# Fitting a nanobody to a charged and greasy surface

This site poses a mixed chemical problem: arginine, lysine and aspartate lie among methionines and aromatic rings, so a binder must cover nonpolar surface without stranding charges away from water. The target is a bacterial F420-dependent PPOX class oxidoreductase of the TIGR03618 family. All structures and outcomes here are computed predictions, untested by experiment.

Target sequence: MKTQIPDSVKPWFDAPEFATIATMLPDGQPHLSVVWVERDGDELLVSTVKGRRKHLNIEKNSKVTLLVYPKEAPYSYVEVRGTATMTEEGGRELIDRAAKAYMDLDRYPMDDGTDNVRVVVRITPKKIVTLLR

Starting nanobody: EVQLVESGGGVVQPGGSLRLSCAASGFIFRTYVMYWYRQAAGIERELIASIGIDGGTDYVDSVKGRFTISRDNSENTMYLQMNSLRAEDTGLYYCAAGDPLDDSPEADYWGQGTLVTVSS

Predicted structure:
Amino acid sequence: MKTQIPDSVKPWFDAPEFATIATMLPDGQPHLSVVWVERDGDELLVSTVKGRRKHLNIEKNSKVTLLVYPKEAPYSYVEVRGTATMTEEGGRELIDRAAKAYMDLDRYPMDDGTDNVRVVVRITPKKIVTLLR
Amino acid sequence: EVQLVESGGGVVQPGGSLRLSCAASGFIFRTYVMYWYRQAAGIERELIASIGIDGGTDYVDSVKGRFTISRDNSENTMYLQMNSLRAEDTGLYYCAAGDPLDDSPEADYWGQGTLVTVSS
Repeated sequence: MKTQIPDSVKPWFDAPEFATIATMLPDGQPHLSVVWVERDGDELLVSTVKGRRKHLNIEKNSKVTLLVYPKEAPYSYVEVRGTATMTEEGGRELIDRAAKAYMDLDRYPMDDGTDNVRVVVRITPKKIVTLLR
Repeated sequence: EVQLVESGGGVVQPGGSLRLSCAASGFIFRTYVMYWYRQAAGIERELIASIGIDGGTDYVDSVKGRFTISRDNSENTMYLQMNSLRAEDTGLYYCAAGDPLDDSPEADYWGQGTLVTVSS
């Protein structure tokens, strides 16, 4: 049975909340970074660039964990444990949508003039832990 | 397109002060993490100070307390106030800009540098 994101927490992934993603370093230490997140049904999308640390980590170990909590209610949080797949298809579109949601920009400006290759990280949840207050 | 232009370098005696400026154009300045790097002759560039989009600052230990990074988003300009200068501060100082979401960053944009010489 597929793991579904509970309706009660979907808005946290539909609003521009900041998320923390954990990926596994080669030595088994978790690596944490702040990311923008977008929900696609019961899956979550994160933008990265080929060669960045989370991209390299996911290539070696597709297990990821994502944490979201609203800054105004920090005792409430959602942890999503899942696996990630990655594709370049749609990478530019994803970061541009996120730039609109998080920065109110029609286009993400940080890739202009670079050799960056945008990658869509698609997270399929396997377990979701919610603590809502 | 994107340009970062440093200014304010020069020759100064030990214990002196300089203020570097970095004028930015061709991008939305307020959305970038901004950096100062320096490069002494024969060694790699080293990051010495950073200022985030939220205004947070960080410094390497060798300049902490002597250098102050700041930014003016209305003028698209970053500054480095360098006080109590030492001979080992001599080098080419680069302005740089990067993606605040990059968890493995080298800066994406670089200026051409301004030379600071501290000599007695």

Numbering is sequential along each chain. Each round changes the template, the best binder so far.

## CDR1 and the target's methionines

Problem: Does Y32→I loosen the binder's hold?

Solution: No, the predicted hold is about the same. Isoleucine still rests against target M110 but cannot make tyrosine's hydrogen bond to the backbone of target P109, which suggests that bond is dispensable. The template stays.

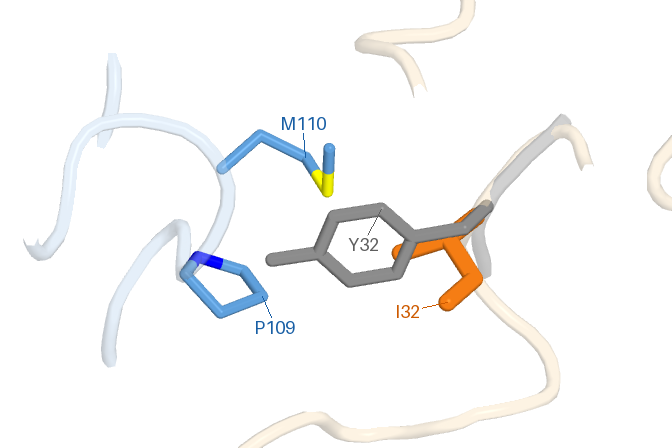
Y32→I beside target P109 and M110, with the old side chain gray, the new one orange and target residues blue. Each close-up shows one of several predicted models, with close polar atoms joined by dashes; a bond that most other predictions lack is treated as absent in the text.

Problem: Is binding gained or reduced with T31→F/Y32→I?

Solution: Gained, by prediction, and this becomes the template. Threonine touches target M103, while phenylalanine also reaches target L105. Since Y32→I alone is neutral, the ring's wider nonpolar coverage probably supplies the gain.

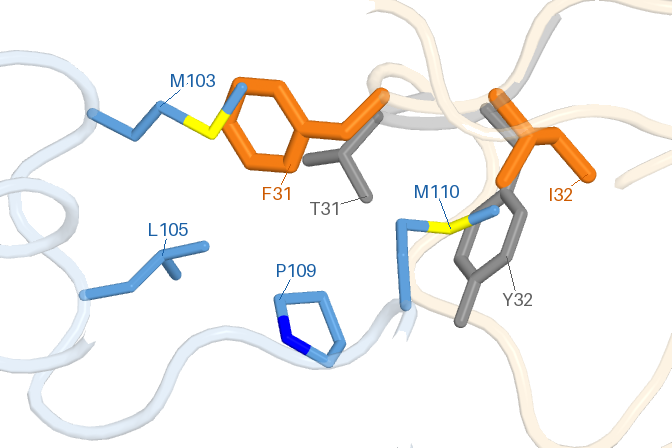
T31→F/Y32→I with target M103, L105, P109 and M110.

## CDR3 and its neighbouring loops

Problem: Does D99→L/D103→T help or harm?

Solution: It greatly harms predicted binding and is dropped. In the template, binder D99 forms salt bridges with target R52 and R118, and binder D103 with target K54. The variant cannot be placed reliably. Losing charge pairing is a plausible cause, though neither change is isolated.

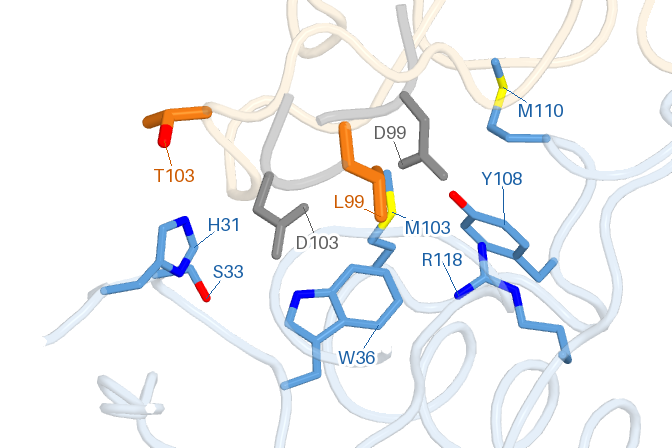
D99→L/D103→T amid target H31, W36, Y108, M110 and R118.

Problem: Might the I28→L/D54→L variant bind more poorly?

Solution: No, similar binding is expected, and the template stands. Either side chain at binder position 28 lies against target L105, while position 54, in CDR2, makes no lasting contact before or after.

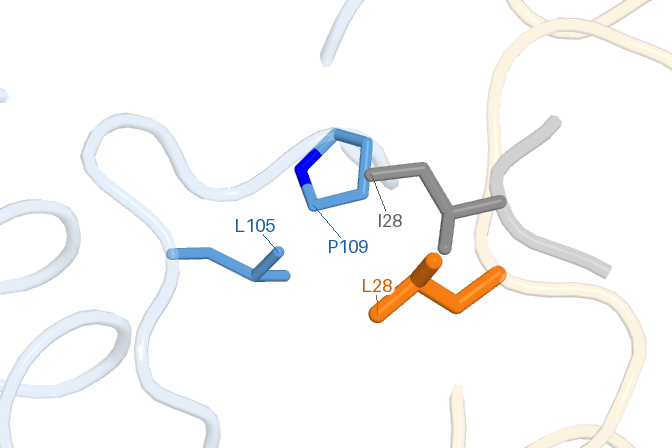
I28→L near target L105 and P109.

Problem: Is L101→F worth making?

Solution: Probably not; binding is predicted to fall sharply, so leucine stays. Binder L101 nestles against target W36 and Y108. Phenylalanine is also nonpolar, yet gives no dependable complex, perhaps because its rigid ring is too large for the space.

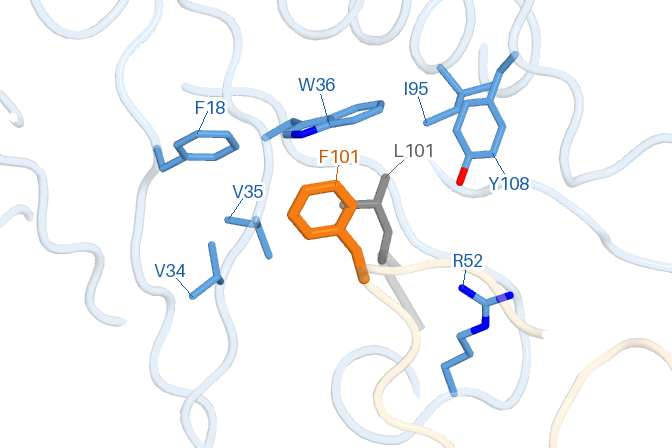
L101→F among target residues including W36, R52, I95 and Y108.

Problem: Where does P100→A belong: stronger binder, weaker binder or no change?

Solution: A much weaker binder, as modelled, so proline stays. Binder P100 only grazes target Y108 and M110, so contacts do not explain why the variant lacks a clear placement. Proline restricts the backbone and may hold CDR3 in shape.

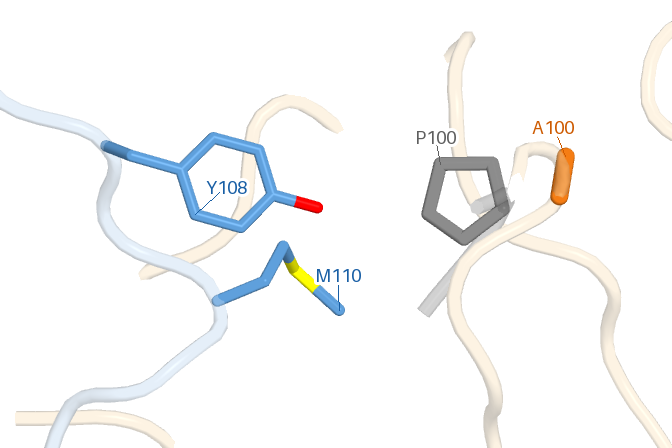
P100→A beside target Y108 and M110.

Problem: Does F31→Y/D103→Y reduce the hold?

Solution: Yes, the predicted hold is far weaker, with no trustworthy arrangement, and neither change is kept. Binder D103 pairs with target K54 and hydrogen-bonds to the backbone of target R53 and K54, a job that bulky, neutral tyrosine seems ill suited to. The hydroxyl added near target M103 and L105 could also contribute.

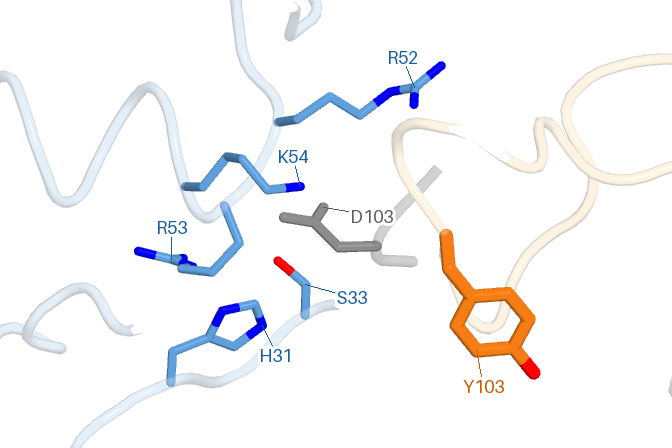
D103→Y with target H31, S33, R52, R53 and K54.

Problem: Does S104→E gain binding or lose it?

Solution: A gain is predicted, and the change joins the template. Serine has no stable contact, whereas the longer glutamate reaches target R53. Its negative charge probably suits that arginine.

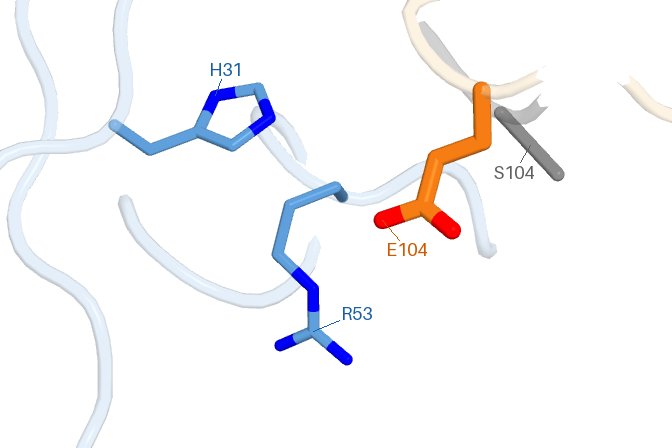
S104→E near target H31 and R53.

## Around the target's W36 and Y108

Problem: Put plainly, does F31→T/D99→M help or harm?

Solution: It does great harm to computed binding, so the template is retained. There, binder F31 now touches target W36, M103, Y108 and M110, and binder D99 hydrogen-bonds to target Y108 alongside its salt bridges. The variant, which cannot be positioned with confidence, gives up both ring and charge, and either loss could matter.

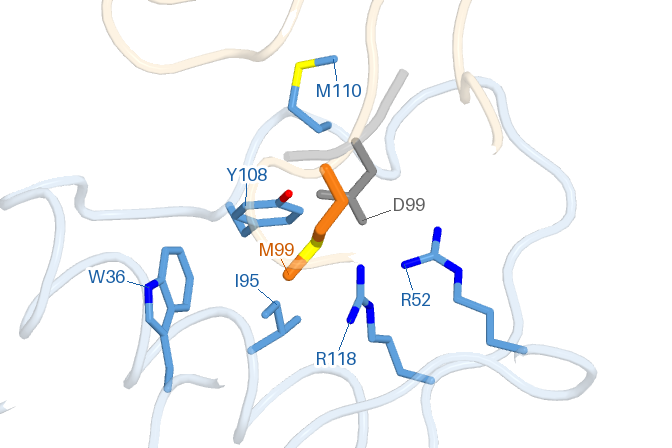
D99→M amid target W36, R52, Y108, M110 and R118.

Problem: Should we expect poorer binding from F31→W/L101→I?

Solution: Yes, far poorer binding is expected, and the pair is set aside. Of phenylalanine's partners, tryptophan keeps only target M103. Isoleucine, which branches closer to the backbone than leucine, keeps target W36 but loses target Y108. This round alone cannot separate the two effects.

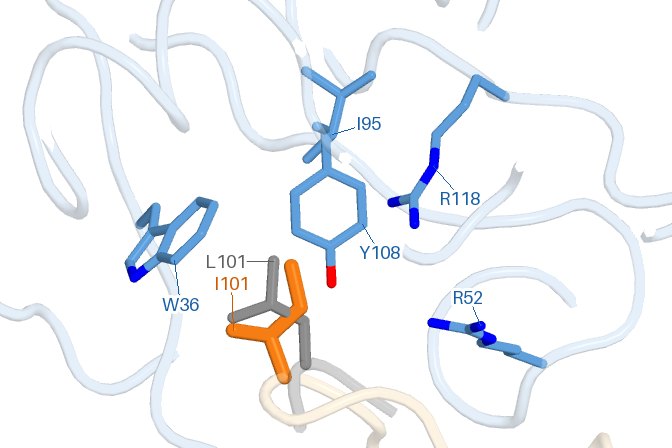
L101→I with target W36, R52, I95, Y108 and R118.

Problem: Is D99→A/Y109→H worth it?

Solution: Probably not; a steep fall in binding is predicted, so the template holds. Alanine loses the salt bridges to target R52 and R118. Histidine gives up tyrosine's packing against target M110 and T114, and hydrogen-bonds to the target backbone at M110 instead of D112. The binder shifts and its D108 pairs with target R52, apparently without making up the loss.

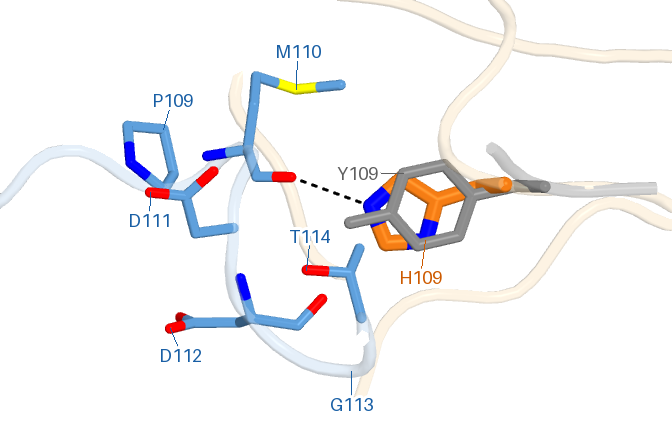
Y109→H along the target loop from P109 to T114.

Problem: How would you sort D99→Y: stronger, weaker or unchanged?

Solution: Far weaker, by prediction, and aspartate stays. No convincing complex emerges. Tyrosine can hydrogen-bond, but it is large and cannot balance the charge of target R52 and R118. This single change shows that binder position 99 is sensitive by itself.

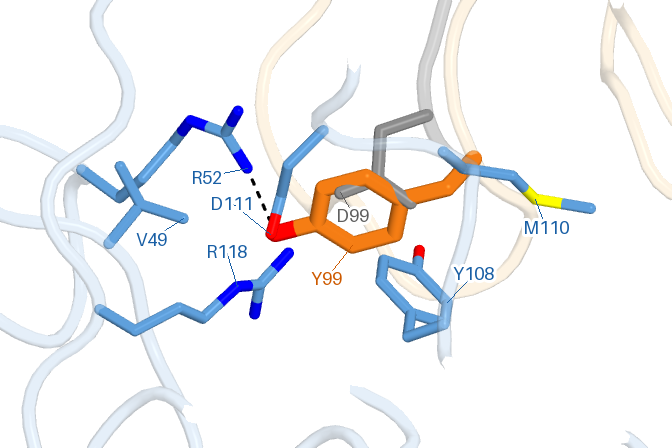
D99→Y near target R52, Y108, M110, D111 and R118.

Problem: Does D99→F weaken the grip?

Solution: Yes, the modelled grip is far weaker, with no reliable placement, and the template is unchanged. Removing the acid should relieve repulsion from nearby target D111, but the lost salt bridges and hydrogen bond appear to matter much more.

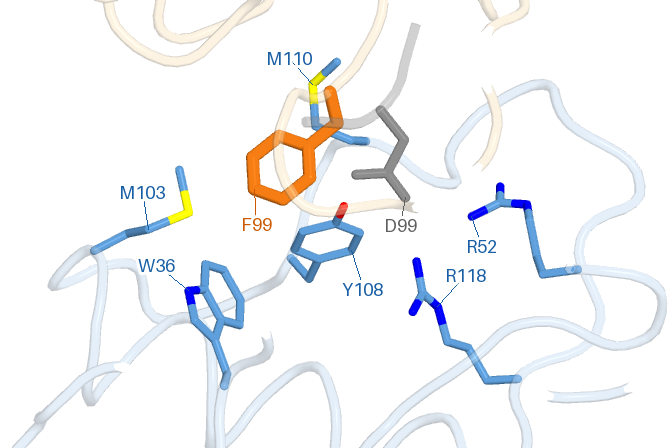
D99→F among target W36, R52, Y108, M110 and R118.

## Target M103 and the loop beyond it

Problem: Is binding gained or reduced with F31→W/E106→H?

Solution: Gained, as computed, and both changes enter the template. Tryptophan again touches only target M103, and binder position 106 has no persistent contact either way. Binder D108 picks up target T114, but the contacts do not clearly explain the gain, and neither change can claim it. Since tryptophan is tolerated here, L101→I becomes the likelier cause of the earlier F31→W/L101→I loss.

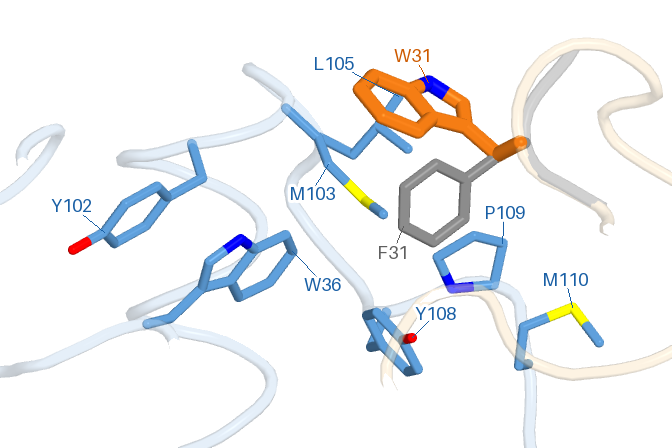
F31→W with target W36, Y102, M103, L105, Y108 and M110.

Problem: Does W31→M/Y109→Q help or harm?

Solution: It harms predicted binding and is not adopted. Methionine still meets target M103. Glutamine hydrogen-bonds to the target backbone at G113 instead of D112 and loses the ring's packing against target M110 and T114, while binder I28 loses target L105. Thinner packing may be responsible, through either change.

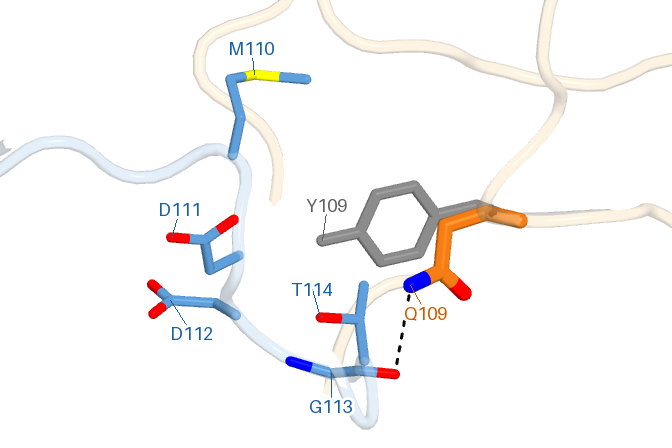
Y109→Q along the target loop from M110 to T114.

## What this target wants

The best design carries T31→W/Y32→I/S104→E/E106→H. It is predicted to bind far better than the start, with moderate confidence in the modelled interface.

Final sequence: EVQLVESGGGVVQPGGSLRLSCAASGFIFRWIVMYWYRQAAGIERELIASIGIDGGTDYVDSVKGRFTISRDNSENTMYLQMNSLRAEDTGLYYCAAGDPLDDEPHADYWGQGTLVTVSS

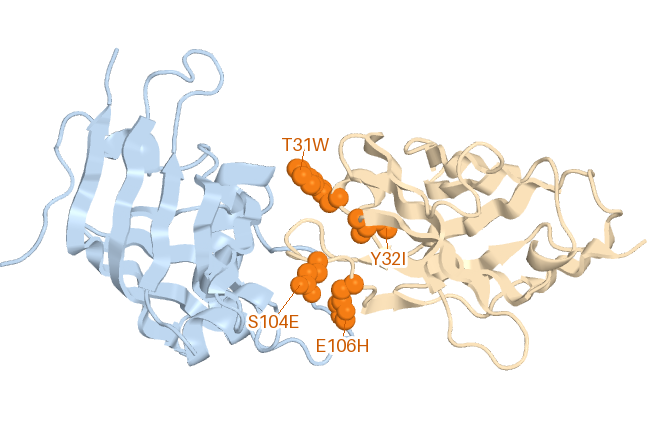
The whole final complex, with the target pale blue, the binder pale orange and side chains that differ from the start as orange spheres.

The predictions favor an acidic CDR3 facing the target's basic residues. In the final model, binder D99, D102, D103 and E104 pair with target R118, R52, K54 and R53, respectively. The case for keeping binder D99 is strongest, since every variant lacking it fares far worse. Binder D103 is replaced only alongside other changes, and D102 is untested.

Between these acids, the predictions favor binder P100, probably for loop shape, and L101, for its fit against target W36 and Y108. They also favor a large aromatic at binder position 31 over target M103 and, less certainly, binder Y109 against target M110 and T114. Binder positions 28 and 32 tolerate the nonpolar alternatives tried.

Avoid removing the paired acids, loosening the loop at its proline, or assuming that any greasy side chain can stand in for binder L101.